Antibody Fv variants against LALA0S15e01816g1_1

The target was LALA0S15e01816g1_1, from Saccharomycetaceae: MSLFRTLQSRPRIITLFTHDVASKPSTLIMQQLRAGSSDKYEIEVHTKFPTLDQLKYMNGINSAALQAQVPNLSTLLLKDTTYETFNKDLKKCVSLKSWNSSSSLWVDWEKQKLGNDASSIKSALESV

The starting Fv, with its heavy chain (HC) and light chain (LC) each numbered sequentially, was: VH: QVQLVQSGAEVKKPGASVKVSCKASGYTFTGSDIHWVRQAPGQGLEWMGYIEILVNETKYNEKFKGKATMTSDTSASTAYMELSSLRSDDTAVYYCARSLFENPRRWDYWGQGTTVTVSS VL: DIVMTQSPSTLSASVGDRVTITCKASQSVYSFLAWYQQKPGKAPKLLISDASTLQSGVPSRFSGSGSGTEFTLTISSLQPDDFATYFCQQSRGGRSTFGQGTKLEIK

Here is the predicted structure of the unmutated complex.
Amino acid sequence: MSLFRTLQSRPRIITLFTHDVASKPSTLIMQQLRAGSSDKYEIEVHTKFPTLDQLKYMNGINSAALQAQVPNLSTLLLKDTTYETFNKDLKKCVSLKSWNSSSSLWVDWEKQKLGNDASSIKSALESV
Amino acid sequence: QVQLVQSGAEVKKPGASVKVSCKASGYTFTGSDIHWVRQAPGQGLEWMGYIEILVNETKYNEKFKGKATMTSDTSASTAYMELSSLRSDDTAVYYCARSLFENPRRWDYWGQGTTVTVSS
Amino acid sequence: DIVMTQSPSTLSASVGDRVTITCKASQSVYSFLAWYQQKPGKAPKLLISDASTLQSGVPSRFSGSGSGTEFTLTISSLQPDDFATYFCQQSRGGRSTFGQGTKLEIK
């Protein structure tokens, strides 16, 4: 694939995974994302648990931050794609203790960065 | 029922200012952005900017920086847009529209529009 | 700014016709394109978001397609209620621009 076609074909997306868009962890991350130049990336908000493929990809980026957000990560990575937690509403995942309610997860898919707080996204955007 | 109700028509002289209101109901106001759009008589639609209600942050179309000021009052579920130093070419209908935090590109509800007429 | 150019500016058609309105972007907007219908004296009504997602309550004769720089709105069988002006809107990077509009006149 030529460089011009790659640059033209796909947006750089930074995804915020959150159980509650109005929660403090989420709003602090979103403030950083919108304060950064959004002409360089698109912001996406997801309120459902990552798919198994997404979870495997994120684990390869930063397993420590992901583990902090997803307490049962190692168990989930051994499940098949149809396991009930994948794509489940994150509010329900909080009550099932599969999602940490004191933080939210941001993922820069293109730059292969992720974190679970505002300071990590601020640092990631500054090191562009 | 989601609804955005705007303030009534305004007639102003050049040099004055006007503040248009957009009162939201039927949904959680702080879970949305409010966009402002201008339509001059017989013309198309022109995006002016938005305000993110939860954090009270704005993003302006460069054309309207210094002309428009977008604010909100979350206790009244109302967004405002103030136009300063009005000129005759500011005569237009001004719309507010919402998008939810989860889908910022889907502007599914619009206010009825506020006509601002600037004439000497 | 990303410039959105619609064609045609005016389109005359009969009830039952299939009509197509096109919108071209000066640079890629991915699939971040919406279509609106506006009748005289009324606010725009969202028909389609994200290039092809039909909004609830919008008749299925409306459809959207395209990505990148070229997009189409199709009305498969024109009805009298479809007399209006149609606008496309891009939303790349949280900044929006609208096409200049297509006035659809029913014969």

All structures and binding outcomes here came from prediction, and none was measured.

Given HC E52D and LC Y30S, the model expected weaker binding than for the starting sequence. HC E52, in CDR-H2, had formed a salt bridge with R34 on a target helix, while LC Y30, in CDR-L1, had rested against target S9, R10 and P11. The variant could not be placed reliably. Aspartate keeps the charge with less reach and serine gives up the ring, so either change could have been responsible.

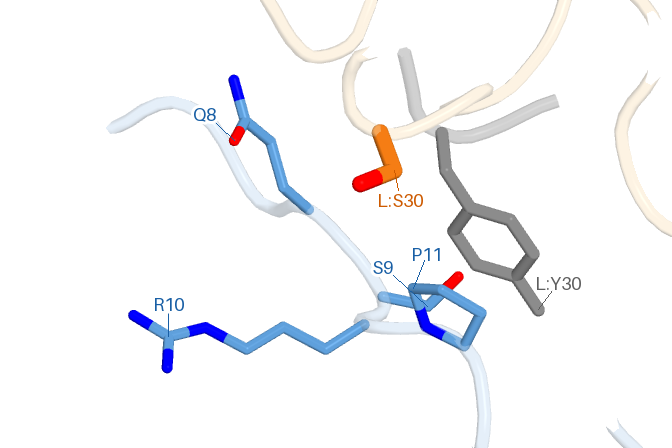
LC Y30S beside target Q8, S9, R10 and P11, with the old side chain in gray, the new one in orange and target residues in blue. Here and below, any dashes link polar atoms that lie close in one sampled model; the discussion ignores those that don't recur across predictions.

Against the parent sequence, the design with HC Y50F and LC S28P lost on predicted affinity. HC Y50, in CDR-H2, had only grazed target R34, and LC S28, in CDR-L1, had no lasting contact. No dependable pose emerged, and such sparse contacts did not explain the loss.

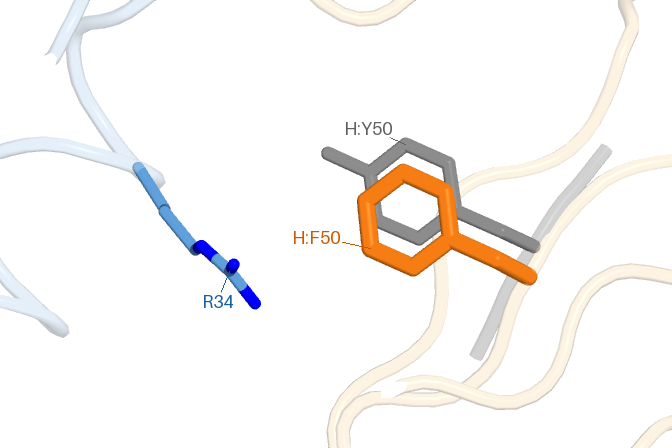
HC Y50F beside target R34.

With LC F32W alone, modelled binding dropped. The CDR-L1 phenylalanine had lain against target P11 and the strand residue E42. Tryptophan left the docking uncertain, perhaps because its larger ring system did not fit the same space.

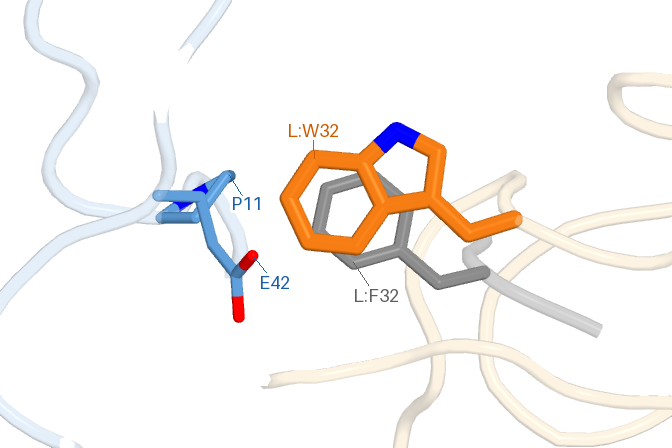
LC F32W beside target P11 and E42.

For HC D33S with LC S91D, the expectation was diminished binding. HC D33, in CDR-H1, had made a salt bridge to target R34, and LC S91, in CDR-L3, had just brushed target E42. The design removed one charge pair and may have brought two acids together, but without a trustworthy pose neither explanation could be checked.

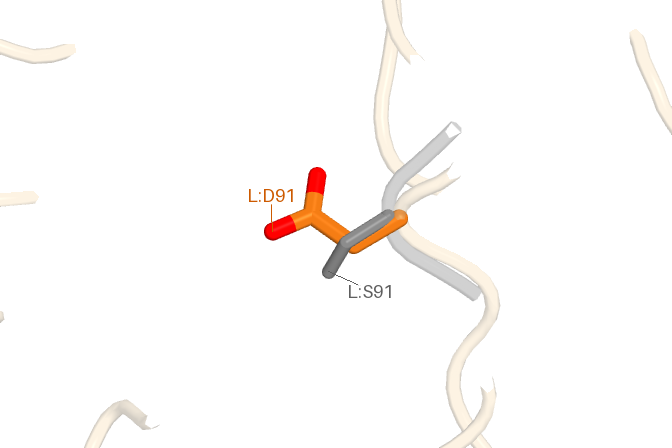
LC S91D laid onto the parent sequence's pose, with no target residue close enough to be drawn.

The LC F32N design fell behind the parent sequence in predicted affinity. A small polar amide replaced the ring that had covered target P11 and E42, and the model settled on no clear complex. Taken with the tryptophan result, this suggested that both the size and the nonpolar face of phenylalanine suited the site.

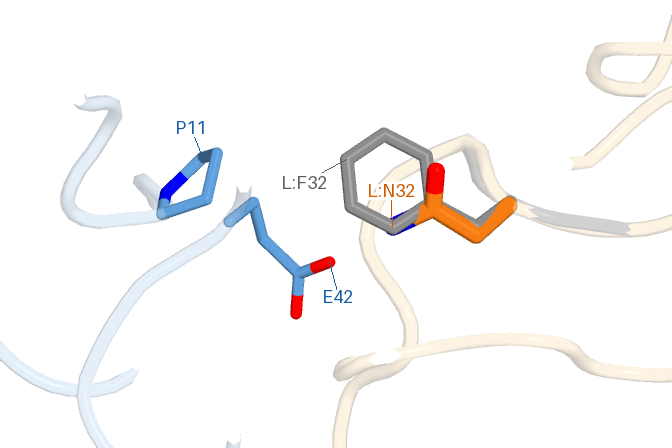
LC F32N laid onto the parent sequence's pose, beside target P11 and E42.

When HC G31K and HC E57F were tried together, modelled binding rose sharply. Neither old residue had held a steady contact. HC K31, in CDR-H1, now lay against target V21, although near the like charge of target K91, and HC F57, in CDR-H2, leaned on target R34. Lysine's methylenes can cover a valine and an aromatic ring pairs well with arginine, so either could have contributed.

The surrounding interface adjusted too. HC L54 reached target V21, and HC K59 and LC R95 both gained salt bridges to target D39, while HC D33 lost its bridge to target R34 and HC F101 left target M30. This design became the parent sequence.

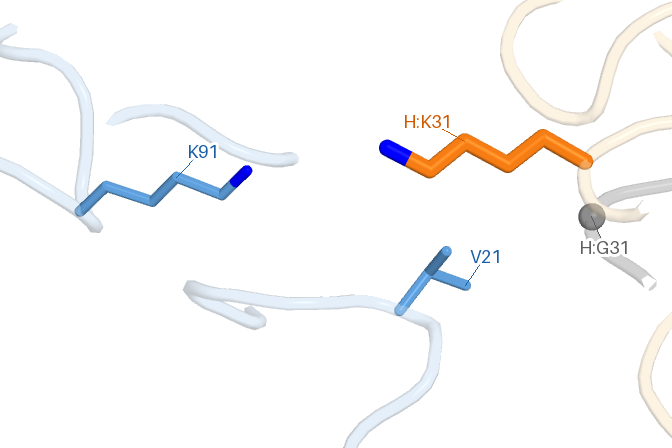
HC G31K beside target V21 and K91.

Given HC Y50G and HC E52R, the model expected much weaker binding. In the new parent sequence both positions had held target R34, HC Y50 through a hydrogen bond and HC E52 through a salt bridge. The variant had no convincing pose, plausibly because it removed both partners and presented a positive charge to that arginine.

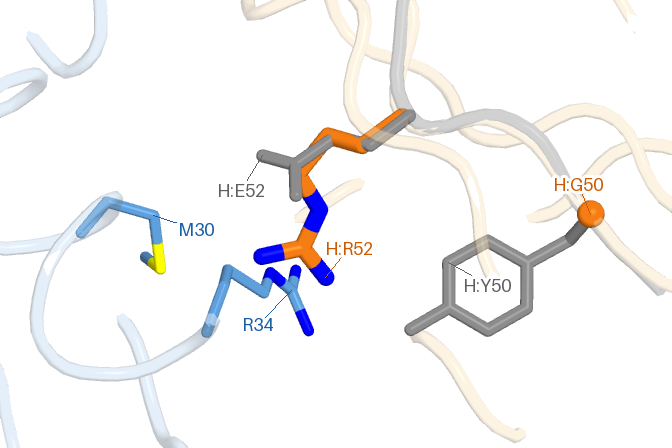
HC E52R and HC Y50G laid onto the parent sequence's pose, beside target M30 and R34.

Against the parent sequence, HC F57Q with LC Y30L lost heavily on predicted affinity. The pose shifted: HC Q57 only skimmed target Q31 where the phenylalanine had met R34, and LC L30 lay against target S38 instead of S9, R10 and P11. HC D33 regained its bridge to target R34, but HC K31, L54 and K59 lost target V21, T27 and D39, respectively. One or both rings probably helped hold the Fv in register.

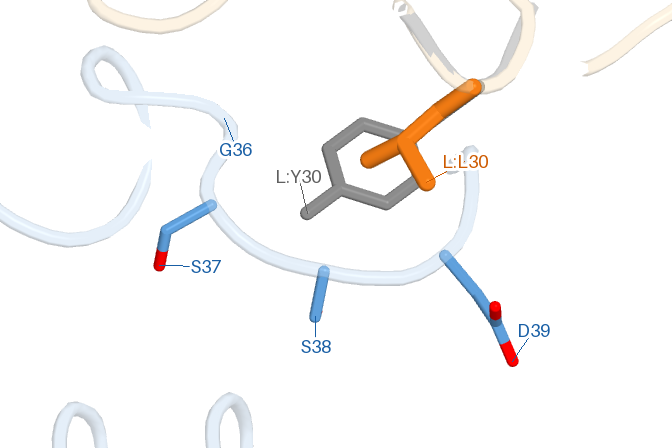
LC Y30L beside target G36, S37, S38 and D39, with the old binder laid onto the new pose.

With HC E52Q and LC F32I, computed binding dropped. The Fv adopted a different pose. In place of the salt bridge to target R34, HC Q52 lay along target R10 and hydrogen-bonded to it and to the P11 backbone, while LC I32 met target L7 rather than P11 and E42. Losing the charge, the ring or both may have released the original arrangement.

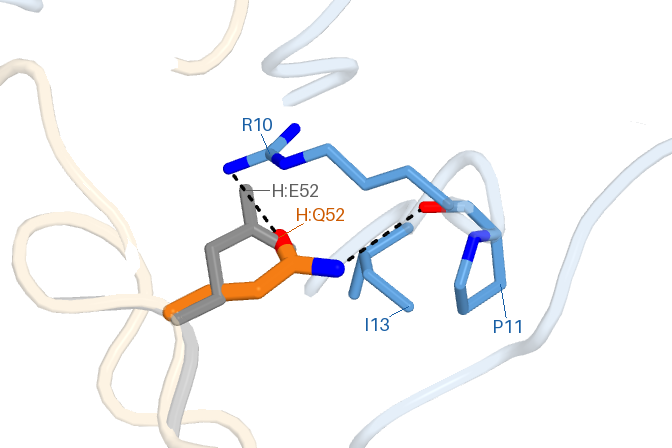
HC E52Q beside target R10, P11 and I13, with the old binder laid onto the new pose.

Given HC V55S, binding was expected to be about the same. The CDR-H2 valine had touched T27 and Q31 on the target helix, whereas serine made no persistent contact, so those valine contacts seemed to be worth little. The parent sequence kept valine.

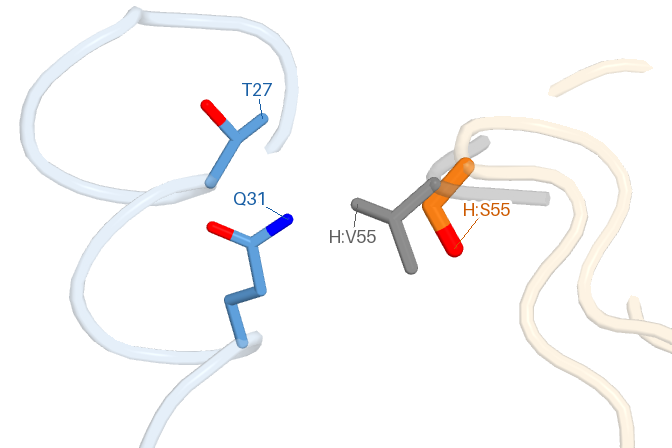
HC V55S beside target T27 and Q31.

The HC K59Q design fell far below the parent sequence in predicted affinity. This CDR-H2 lysine had supplied a hydrogen bond to target S38 and a salt bridge to target D39, and with glutamine the complex could not be modelled with confidence. Since glutamine can still donate hydrogen bonds, lysine's charge or reach was probably what mattered.

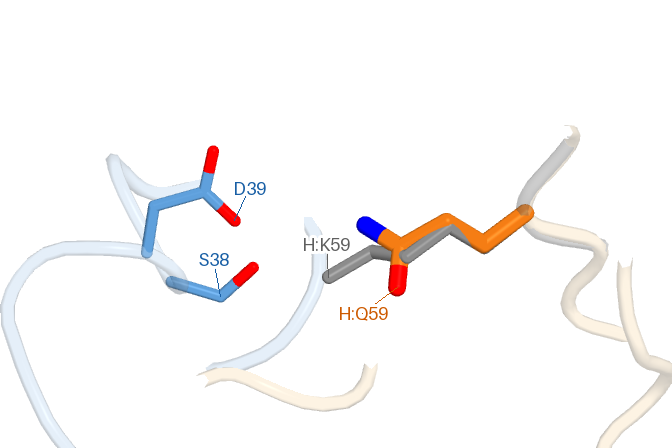
HC K59Q laid onto the parent sequence's pose, beside target S38 and D39.

When HC L54I was tried, modelled binding rose. The CDR-H2 leucine had contacted target V21, A22 and T27, yet isoleucine retained only A22, so the contacts did not account for the gain. Branching nearer the backbone may have suited the loop's conformation. The change was carried into the parent sequence.

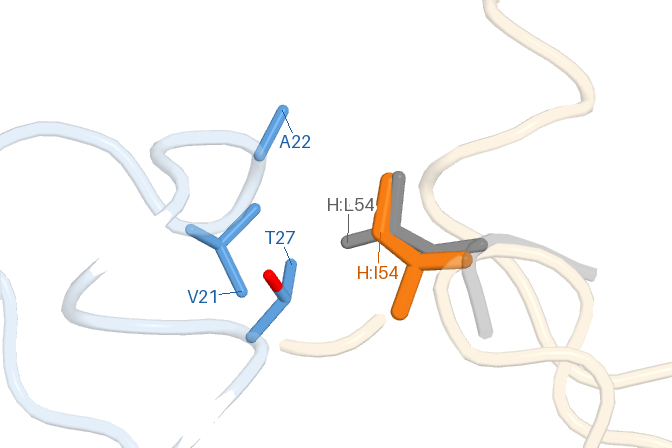
HC L54I beside target V21, A22 and T27.

For HC K59S, the model expected greatly diminished binding. Serine kept neither of the lysine's interactions with target S38 and D39, and LC R95 also lost its bridge to D39, although HC I54 picked up target T27. Together with the glutamine result, this pointed to a need for a long, positive side chain here.

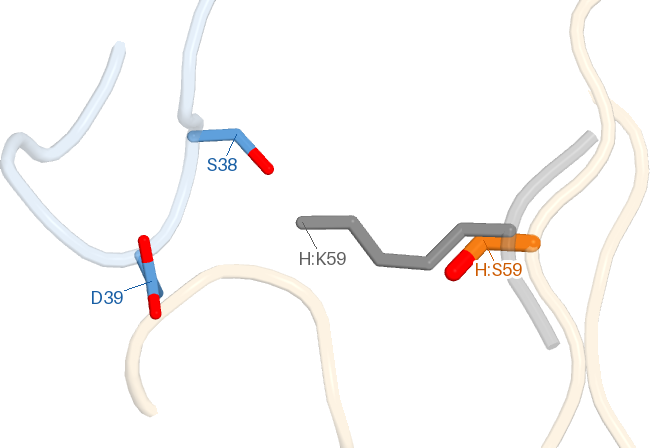
HC K59S beside target S38 and D39.

Against the parent sequence, the HC V55I design won on predicted affinity. Valine had by then been touching target T27, M30 and Q31, and isoleucine kept these while extending to R34. Given that serine had cost little, valine may simply have been too short to make good use of this helix face. Isoleucine was retained in the parent sequence.

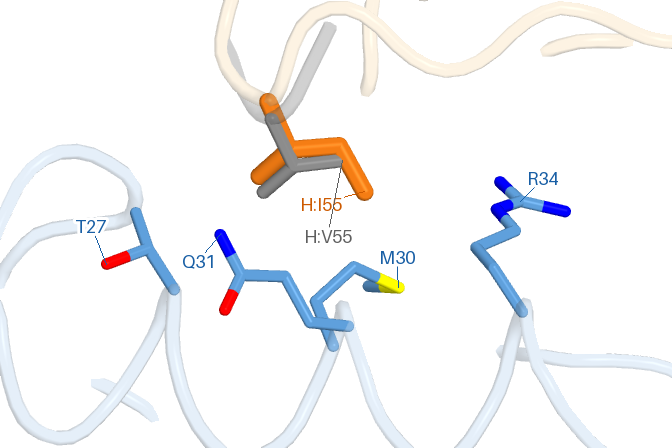
HC V55I beside target T27, M30, Q31 and R34.

With LC F32R and LC R95H, binding dropped in the model. LC R32 stayed against target E42 and added a salt bridge to it, but gave up the phenylalanine's contact with target P11. In CDR-L3, LC H95 lost the arginine's bridge to target D39, and HC K59 also lost its hydrogen bond to target S38. The new charge pair apparently did not repay these losses, though the two changes could not be separated.

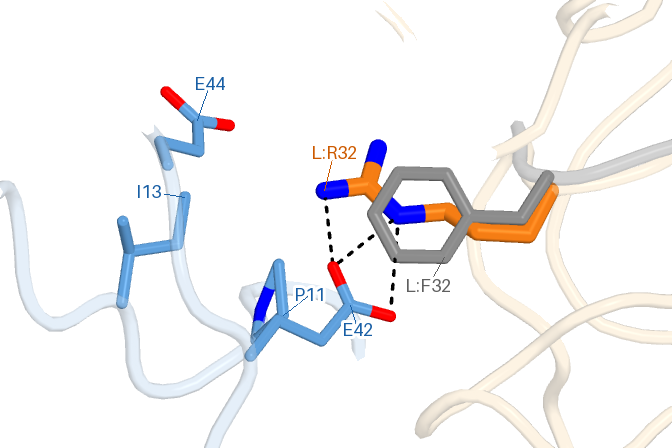
LC F32R beside target P11, I13, E42 and E44.

Given HC I54M and LC Y30Q, much weaker binding was predicted. HC I54 had sat against target V21 and A22, and LC Y30 across target S9, R10 and P11, but the variant found no well-defined pose. Both replacements were more flexible and may have fitted these surfaces less well, with the share of each unknown.

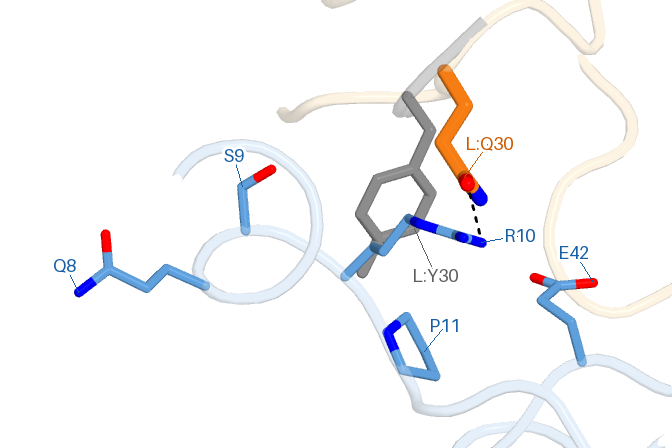
LC Y30Q beside target Q8, S9, R10, P11 and E42.

The best design overall carried HC G31K, L54I, V55I and E57F, had a confidently modelled interface, and was predicted to bind far better than the start: VH: QVQLVQSGAEVKKPGASVKVSCKASGYTFTKSDIHWVRQAPGQGLEWMGYIEIIINFTKYNEKFKGKATMTSDTSASTAYMELSSLRSDDTAVYYCARSLFENPRRWDYWGQGTTVTVSS VL: DIVMTQSPSTLSASVGDRVTITCKASQSVYSFLAWYQQKPGKAPKLLISDASTLQSGVPSRFSGSGSGTEFTLTISSLQPDDFATYFCQQSRGGRSTFGQGTKLEIK

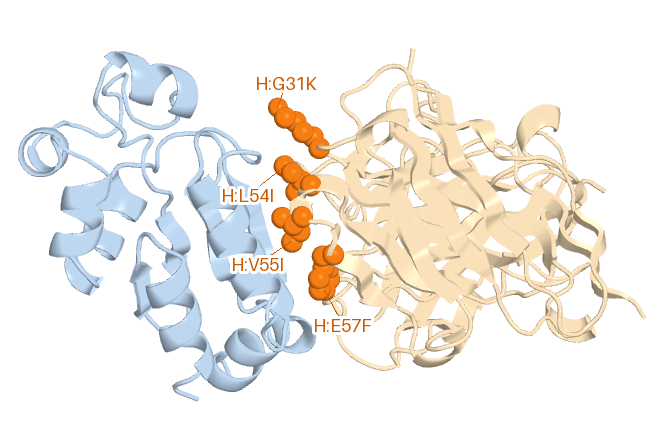
The whole final complex, with the target in pale blue, the binder in pale orange and the side chains changed by HC G31K, L54I, V55I and E57F as orange spheres.

The predictions favored a binder that surrounded target R34 from CDR-H2, with a glutamate at HC 52 for the salt bridge, a tyrosine at HC 50 for the hydrogen bond and an aromatic ring at HC 57. That ring arrived together with HC K31, which lay against target V21, so the two shared the credit. Single changes gave firmer support to isoleucine at HC 54, by target V21 and A22, to isoleucine at HC 55, along the helix from target T27 to R34, and to lysine at HC 59, facing target S38 and D39.

On the light chain, the predictions favored phenylalanine at LC 32 against target P11 and E42. Tyrosine at LC 30, over target S9 to P11, and arginine at LC 95, paired with target D39, also appeared worth keeping, though both were replaced only alongside other changes. HC F101, against target V21, V45 and T47, and the backbone hydrogen bond from LC G93 to target E42 completed the interface but were never varied. The clearest things to avoid were a neutral residue at HC 59 and a bulkier or small polar one at LC 32, while the paired changes also argued against shortening, neutralizing or reversing the acid at HC 52 and against stripping the rings from HC 57 and LC 30.